The target is an SRPBCC family protein from Pseudomonadota, and the binder is a small helical minibinder.

Target sequence: MAEVVLKRIVNVSIETAWDIWDDYGNIANFHPLLSGSHVLEESGGESTGLGCKRVCEFKDGKNYLKEEIIAYEPYQKIVINVYESTMPLKEAKAIITFNALHPYSTEVTFTMQFIPKMGLLGKMITPLMKMQFSKMLGQMMDAFADYAHGVDKKAA

Starting binder: MTPEERENLERAKELLRLLAEYLRRSADGGDPELRNRLFLNGQRVIYHVAIGEATEEDEREYDEFIAILRRKIAAMD

Co-folded model of the target and the binder:
């Protein structure tokens, strides 16, 4: 199981940071590589929470992820399992945790865990995949931070 | 390993090598559009070539990525 960890401190309350990620079908609002996203299956009539499923569609029109929330601890933790993907992954999970540092300062940690479908290339391709995920997830986390700061600010 | 399987693996390794070199040598992670294409499709193309299951689209992307990466890396000198 390979792992990539991204941390960002954002200048918003934990409630604001949580609400952005909890808006499960709307990750395309900030994720720079997505053209769209939407909920595929609600959790007990809600568009978030344990068992909620979404699709994330990439801007190239060819790639997508289908994901399910498999652990849900409000204002603390969301674990998301990628159960279908156009990427060569045997397993993939995102673990998002939230830690209030001050009333308007929140540390958000995004952890990607994965197993490539690679056979003989497995040892060779994993460092490359870690590098690419780190760059892409870093872009996403920077975009999350900018989006979060825009939500709290009414003016530029 | 059959000669075919060896050839497939060597082709996949070449794209892997160029991609890793490009990402390592790029000061800002390279051209964002190219970087995103390589992220979304590059690993899948490497995988499909390696296992002998490259589609016609995979073969087109393989050739394009090889050509683009060689040009970008050469331009960094």
């Amino acid at each position: 199981m390979a792992e990539v960890v991204l941390k960002r401190i954002v200048n918003v309350s934990i409630e604001t940071a949580w609400d952005i990620w909890d808006d499960y079908g709307n990750i395309a609002n900030f994720h720079p590589l997505l053209s769209g996203s939407h909920v595929l299956e609600e959790s007990g009539g809600e568009s978030t929470g344990l068992g909620c499923k979404r699709v994330c569609e990439f801007k190239d029109g060819k790639n997508y992820l289908k994901e399910e929330i498999i652990a849900y601890e409000p204002y603390q933790k969301i674990v998301i399992n990628v159960y279908e993907s156009t990427m060569p992954l045997k397993e993939a999970k995102a673990i998002i945790t939230f830690n209030a540092l001050h009333p308007y300062s929140t540390e958000v940690t995004f952890t990607m865990q994965f197993i490539p479908k690679m056979g003989l290339l497995g040892k060779m391709i994993t460092p490359l995949m870690k590098m690419q995920f780190s760059k892409m997830l870093g872009q996403m986390m920077d975009a999350f931070a900018d989006y979060a700061h825009g939500v709290d600010k009414k003016a530029a | 390993m059959t000669p075919e399987e060896r050839e497939n693996l060597e082709r996949a390794k070449e794209l892997l090598r160029l991609l890793a070199e490009y990402l390592r040598r790029s000061a800002d992670g390279g051209d964002p559009e190219l970087r995103n294409r390589l992220f979304l499709n590059g690993q899948r193309v490497i995988y499909h070539v390696a296992i002998g299951e490259a589609t016609e689209e995979d073969e087109r992307e393989y050739d394009e990525f090889i050509a683009i990466l060689r040009r970008k890396i050469a331009a960094m000198d």

Every structure and every binding outcome described here was computed; none was measured.

## Trial 1: L19H and N41K

Both edits were made to the starting design, the first incumbent. In the binder's first helix, L19 lay against the target's L128. In the second helix, N41 hydrogen-bonded to the target's N63.

With H19 and K41 in place, the design was expected to be a much weaker binder, so the incumbent stayed. H19 kept L128 and added packing and a hydrogen bond to the target's Q132, but K41 came only marginally near D60. The binder's E61 also lost its salt bridge to the target's K62. A polar ring was probably a poorer match than leucine for the greasy L128, though the two edits were not separated.

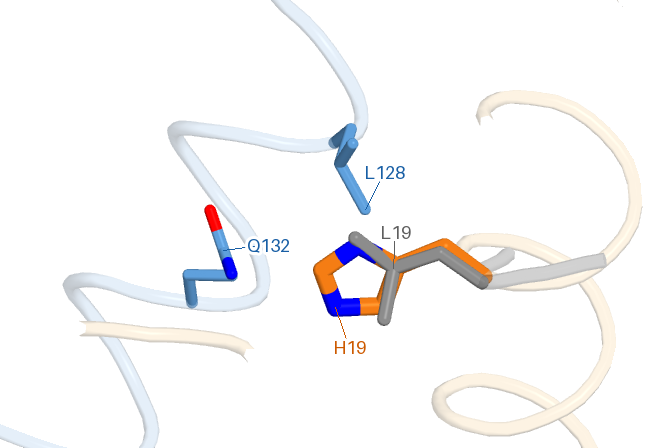
L19H, with the old side chain in gray, the new one in orange and the target's L128 and Q132 in blue. The close-ups each come from a single predicted structure, whose polar contacts are dashed; the text follows the consensus of the predictions, so the two can differ.

## Trial 2: M1S, L40F, Y47T and E57Q

M1, in the binder's leading loop, made slight contact with the target's L120. L40 and Y47 are in helix 2: L40 sat against F58 and N63, and Y47 covered P88, K117 and M118. E57, in helix 3, formed a salt bridge with K62.

Predicted affinity was far lower, and none of the four edits was kept. S1 had no lasting contact. F40 held F58 and reached M87 and M136, but left N63. T47 kept only M118, and Q57 merely grazed K62. Lost aromatic bulk at 47 and lost charge at 57 may both have hurt, but the shares cannot be divided.

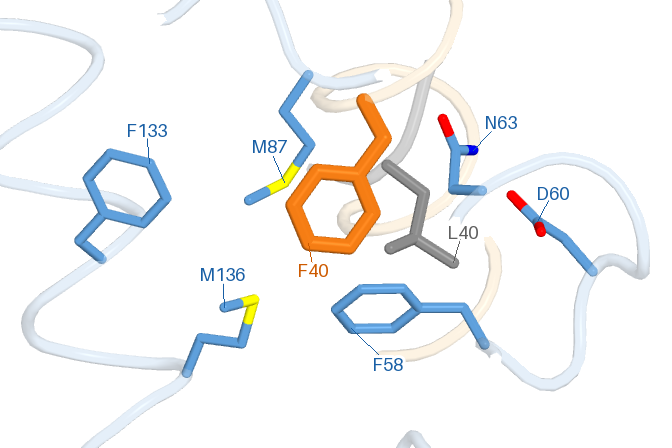
L40F, with the target's F58, D60, N63, M87, F133 and M136.

## Trial 3: L40A and A50G

Here L40 again faced the target's F58 and N63. A50, further along helix 2, rested on L121 in a target loop.

The edited design was expected to be a much weaker binder, and the incumbent remained in place. A40 touched N63 and M87 but no longer F58, while G50 had only a faint contact with L121. Alanine is much smaller than leucine, so lost apolar surface at 40 is a likely contributor, with the effect of G50 unresolved.

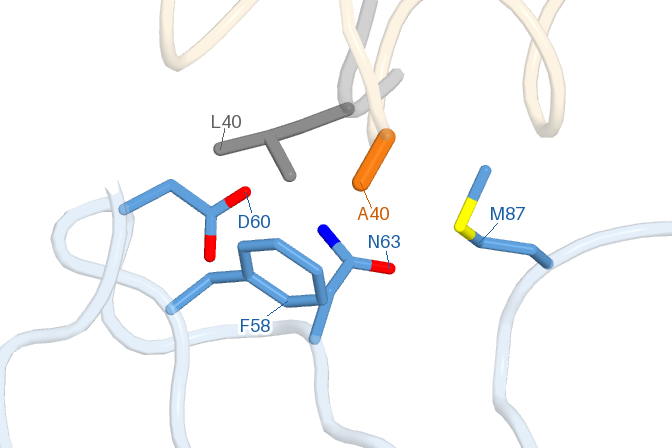
L40A, with the target's F58, D60, N63 and M87.

## Trial 4: Q43K and R44F

These neighbors sit in helix 2. Q43 lay over P88, M129 and Q132 and hydrogen-bonded to Q132. R44 hydrogen-bonded to N63 and to the backbone of T86, despite having the like-charged K62 close by.

A large drop in predicted affinity followed, and both edits were discarded. The modelled complex was too uncertain for new contacts to be read, so the interface offers no explanation for the drop.

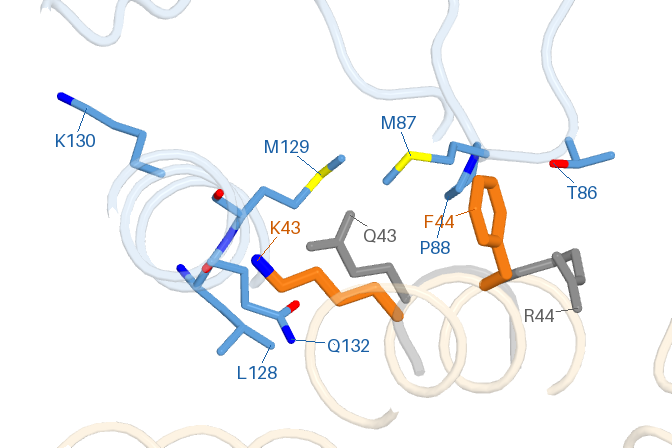
Q43K and R44F laid onto the earlier design's pose, with the target's T86, M87, P88, L128, M129, K130 and Q132.

## Trial 5: L19Q and Y47K

L19 was in contact with the target's L128, and Y47 with P88, K117 and M118.

This version, too, was expected to bind far more weakly, and the incumbent was unchanged. Its placement on the target could not be modelled reliably, so no contacts can be compared. Putting a positively charged lysine where tyrosine had lain against the target's K117 is a plausible source of trouble, but Q19 may have contributed as well.

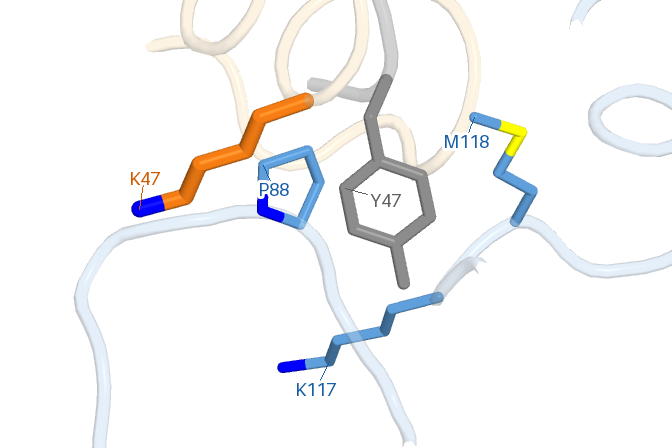
Y47K, with the target's P88, K117 and M118.

## Trial 6: N36Y and Q43L

N36, in helix 2, touched the target's L33. Q43 contacted P88, M129 and Q132, with a hydrogen bond to Q132.

The pair was expected to be a stronger binder and became the new incumbent, carrying Y36 and L43 forward. Y36 kept L33, added M136 and hydrogen-bonded to Q139. L43 gave up Q132 and its hydrogen bond, and settled against P88, I125 and M129. The contacts do not show which of these changes mattered.

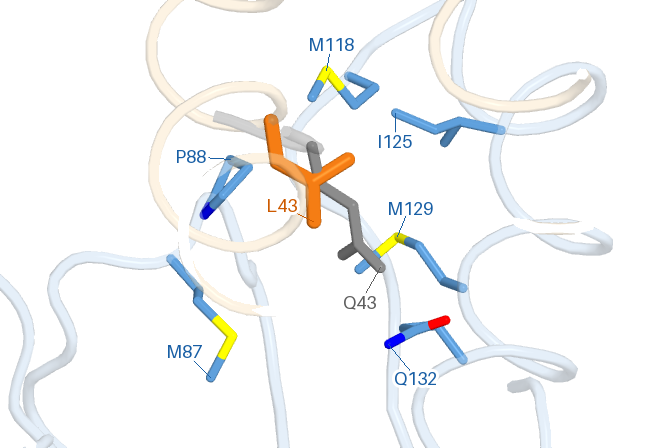
Q43L, with the target's M87, P88, M118, I125, M129 and Q132.

## Trial 7: A20W, R24A, R44A and Y47E

In helix 1, A20 met the target's L128 and R24 made slight contact with M131. In helix 2, R44 hydrogen-bonded to N63, and Y47 covered P88, K117 and M118.

Predicted affinity was lower, and the incumbent kept its place. W20 reached P127 as well as L128, and E47 kept the tyrosine's contacts while gaining a salt bridge with K117. A44, however, had only weak contact with T86 and P88. Losing the arginine's hydrogen bond to N63 may have outweighed the gains, though four edits moved together.

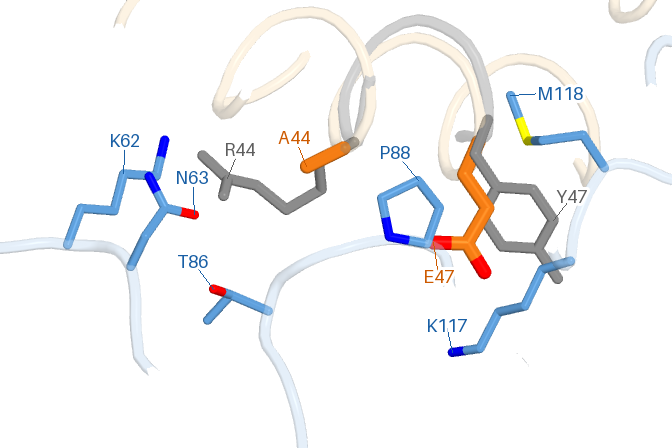
Y47E and R44A, with the target's K62, N63, T86, P88, K117 and M118.

## Trial 8: A27Q and Y47F

A27, in the loop after helix 1, hydrogen-bonded through its backbone to the target's K135. Y47 was in its usual place against P88, K117 and M118.

The result was expected to be a weaker binder, so neither edit was adopted. Q27 kept the backbone hydrogen bond, F47 kept all three of the tyrosine's contacts, and the binder's D28 even gained a salt bridge with K135. Nothing in these contacts accounts for the decline.

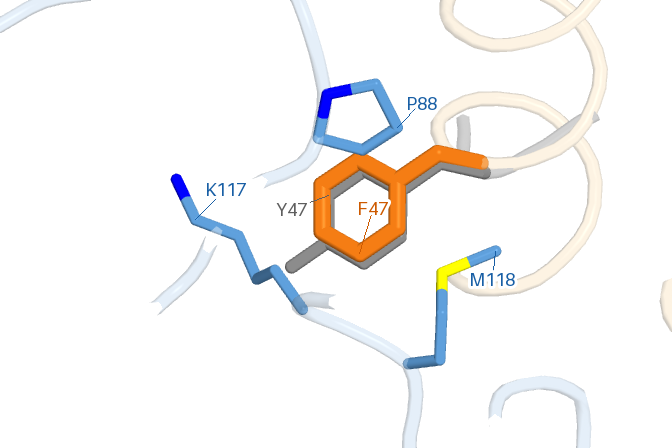
Y47F, with the target's P88, K117 and M118.

## Trial 9: A27G and E57H

A27 made the same backbone hydrogen bond to K135, and E57 held its salt bridge with K62.

Again predicted affinity was lower, and the incumbent stood. G27 preserved the backbone hydrogen bond, but H57 had little contact with K62. Histidine cannot supply glutamate's negative charge, which probably explains part of the loss, although A27G was not tested alone.

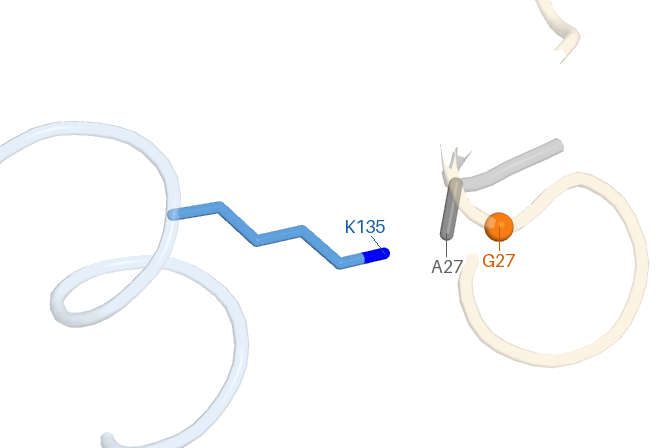
A27G, with the target's K135.

## Trial 10: Y36Q and L43S

Y36 sat against the target's L33 and M136 and hydrogen-bonded to Q139. L43 lay on P88, I125 and M129.

This design was expected to be a stronger binder than the incumbent and replaced it, so Q36 and S43 were carried forward. Q36 kept only L33, and S43 only P88, while the binder's F39 picked up M87. Fewer direct contacts came with a better prediction, which the interface does not explain.

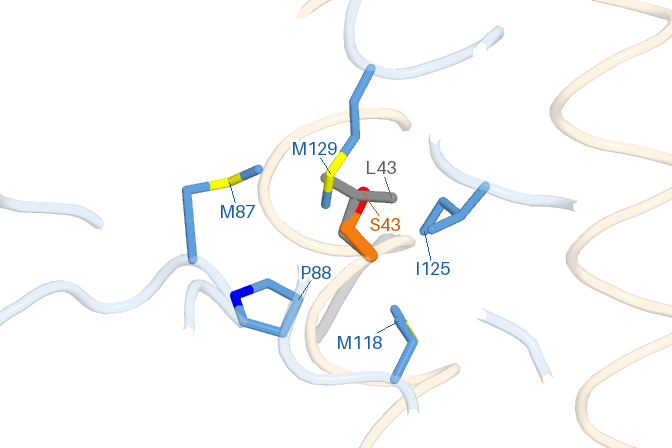
L43S, with the target's M87, P88, M118, I125 and M129.

## Trial 11: L9P and R35Y

L9, in helix 1, packed against the target's L120 and L121. R35, in helix 2, hydrogen-bonded to Q132 with the like-charged K135 nearby.

Predicted affinity was much lower, and the incumbent was retained. P9 lost its hold on the target, and Y35 covered K135 without the bond to Q132. Proline fits poorly inside a helix, so L9P may have disturbed more than one contact, but R35Y could also have cost something.

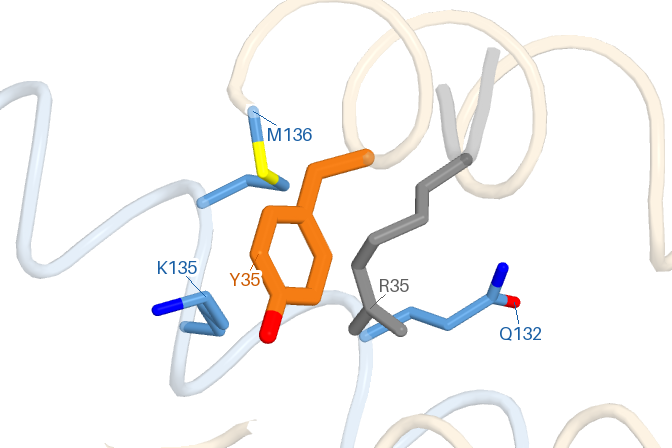
R35Y, with the target's Q132, K135 and M136.

## Trial 12: R24F, E33S, R37T and A50E

R24 lay against the target's M131, and A50 only brushed L121. E33 and R37, both in helix 2, did not contact the target.

With all four edits, the design was expected to be a stronger binder. It became the incumbent, carrying F24, S33, T37 and E50. F24 touched L128 as well as M131, and S33 and T37 stayed clear of the target. E50 hydrogen-bonded to the backbone of G119, L120 and L121 and packed against G119 and L121. Those new polar contacts are a likely source of the gain, though it belongs to the set.

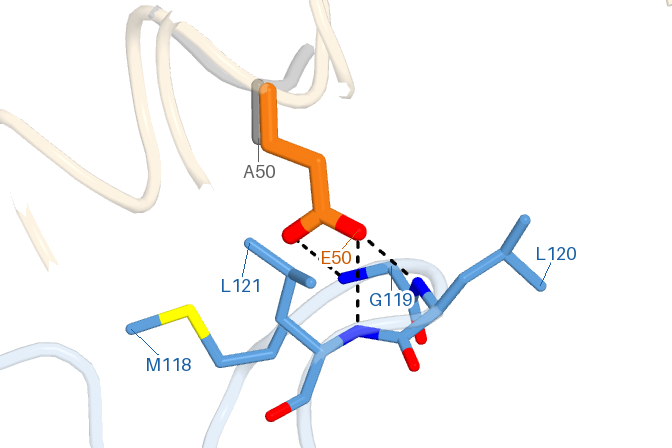
A50E, with the target's M118, G119, L120 and L121.

## Trial 13: L40H and E61Q

L40 now sat against the target's F58, N63 and M87. E61, in helix 3, formed a salt bridge with K62.

The pair was expected to be a weaker binder, and the incumbent held. H40 kept those neighbors and added T86, including a hydrogen bond, but Q61 had only slight contact with K62. Neutral glutamine cannot replace the charge pairing, a probable cost that the new hydrogen bond did not offset.

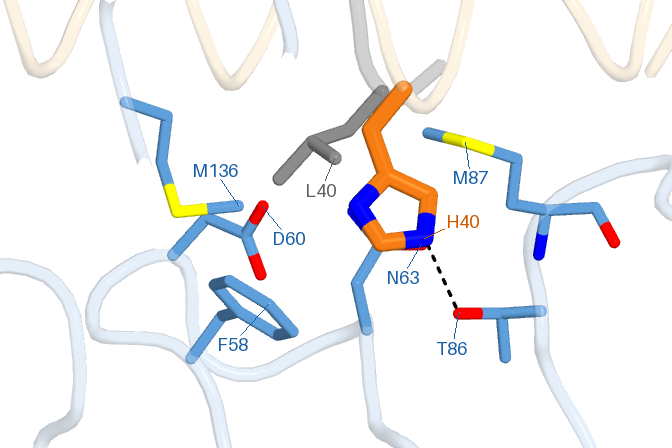
L40H, with the target's F58, D60, N63, T86, M87 and M136.

## Trial 14: L23Y and E50I

L23, in helix 1, rested on the target's L128. E50 held the backbone of G119, L120 and L121.

Predicted affinity fell a long way, and both edits were dropped. Y23 gained M131 and Q132, with a hydrogen bond to Q132, but I50 kept only L121. Isoleucine's side chain cannot hydrogen-bond, so losing the grip on that loop probably mattered, alongside any effect of Y23.

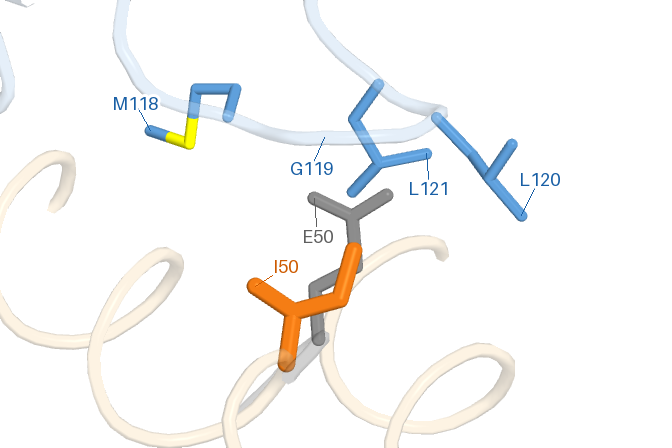
E50I, with the target's M118, G119, L120 and L121.

## Trial 15: F39L and E50M

F39, in helix 2, was set among the target's M129, Q132, F133 and M136. E50 made its hydrogen bonds to the 119–121 backbone.

The double edit was expected to be a much weaker binder, leaving the incumbent untouched. L39 lost M136, and M50 traded the hydrogen bonds for packing on M118 and L121. Apolar contact at 50 apparently did not make up for the lost polar ones, although the smaller, non-aromatic L39 may share the blame.

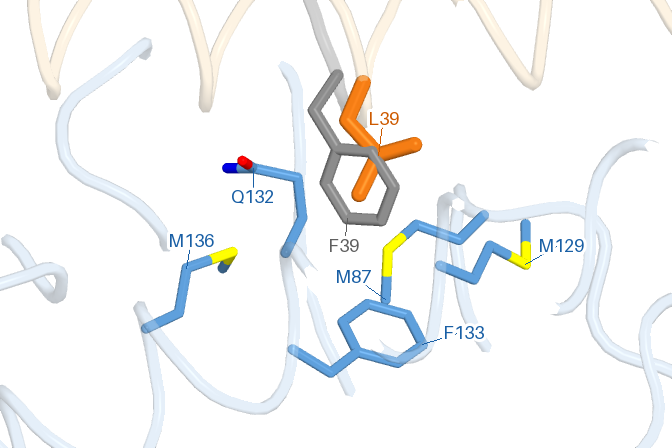
F39L, with the target's M87, M129, Q132, F133 and M136.

## Trial 16: Q36L and E50T

Q36 touched the target's L33, and E50 again bonded to the loop backbone.

Predicted affinity was far lower, and the incumbent was kept. The complex could not be modelled with confidence, so the new contacts are unknown. Threonine is shorter than glutamate and uncharged, which may have cost the loop contacts, but Q36L cannot be excluded.

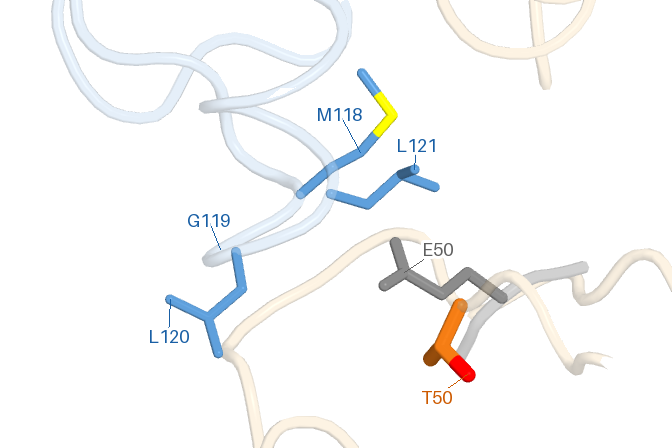
E50T, with the target's M118, G119, L120 and L121.

The overall best was therefore the design from trial 12, expected to be a far stronger binder than the starting one.

Final design: MTPEERENLERAKELLRLLAEYLFRSADGGDPSLRQTLFLNGSRVIYHVEIGEATEEDEREYDEFIAILRRKIAAMD

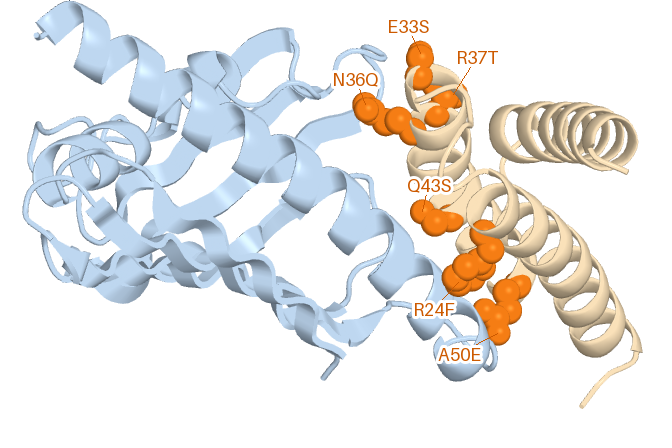
The whole final complex, with the target in pale blue, the binder in pale orange and the side chains that differ from the start as orange spheres.

## What this target wants from a binder

Every trial combined edits, so these lessons are what the predictions favor, not proven rules for single positions. Along helix 1, they favor apolar side chains at L9, L16, L19, L23 and F24, facing the target's L120, L121, I125, L128 and M131. Polar replacements at 19 and proline at 9 appeared only in designs predicted to be much weaker.

In helix 2, F39 and L40 fill the apolar patches around M129, F133, M136, F58 and M87. Y47 is best left as tyrosine: T, K, E and F all came with weaker predictions, even when contacts survived. R44 appears useful for its hydrogen bond to N63. At 50, glutamate is favored for gripping the backbone of G119 to L121, and G, I, M and T all accompanied large losses. Positions 36 and 43 follow no simple rule, since larger side chains and then smaller polar ones both came with gains.

In helix 3, the predictions favor negative charge at E57 and E61, opposite the target's K62. The main things to avoid are neutral substitutes there, lysine near K117, and trading the hydrogen bonds at 50 for greasy contact.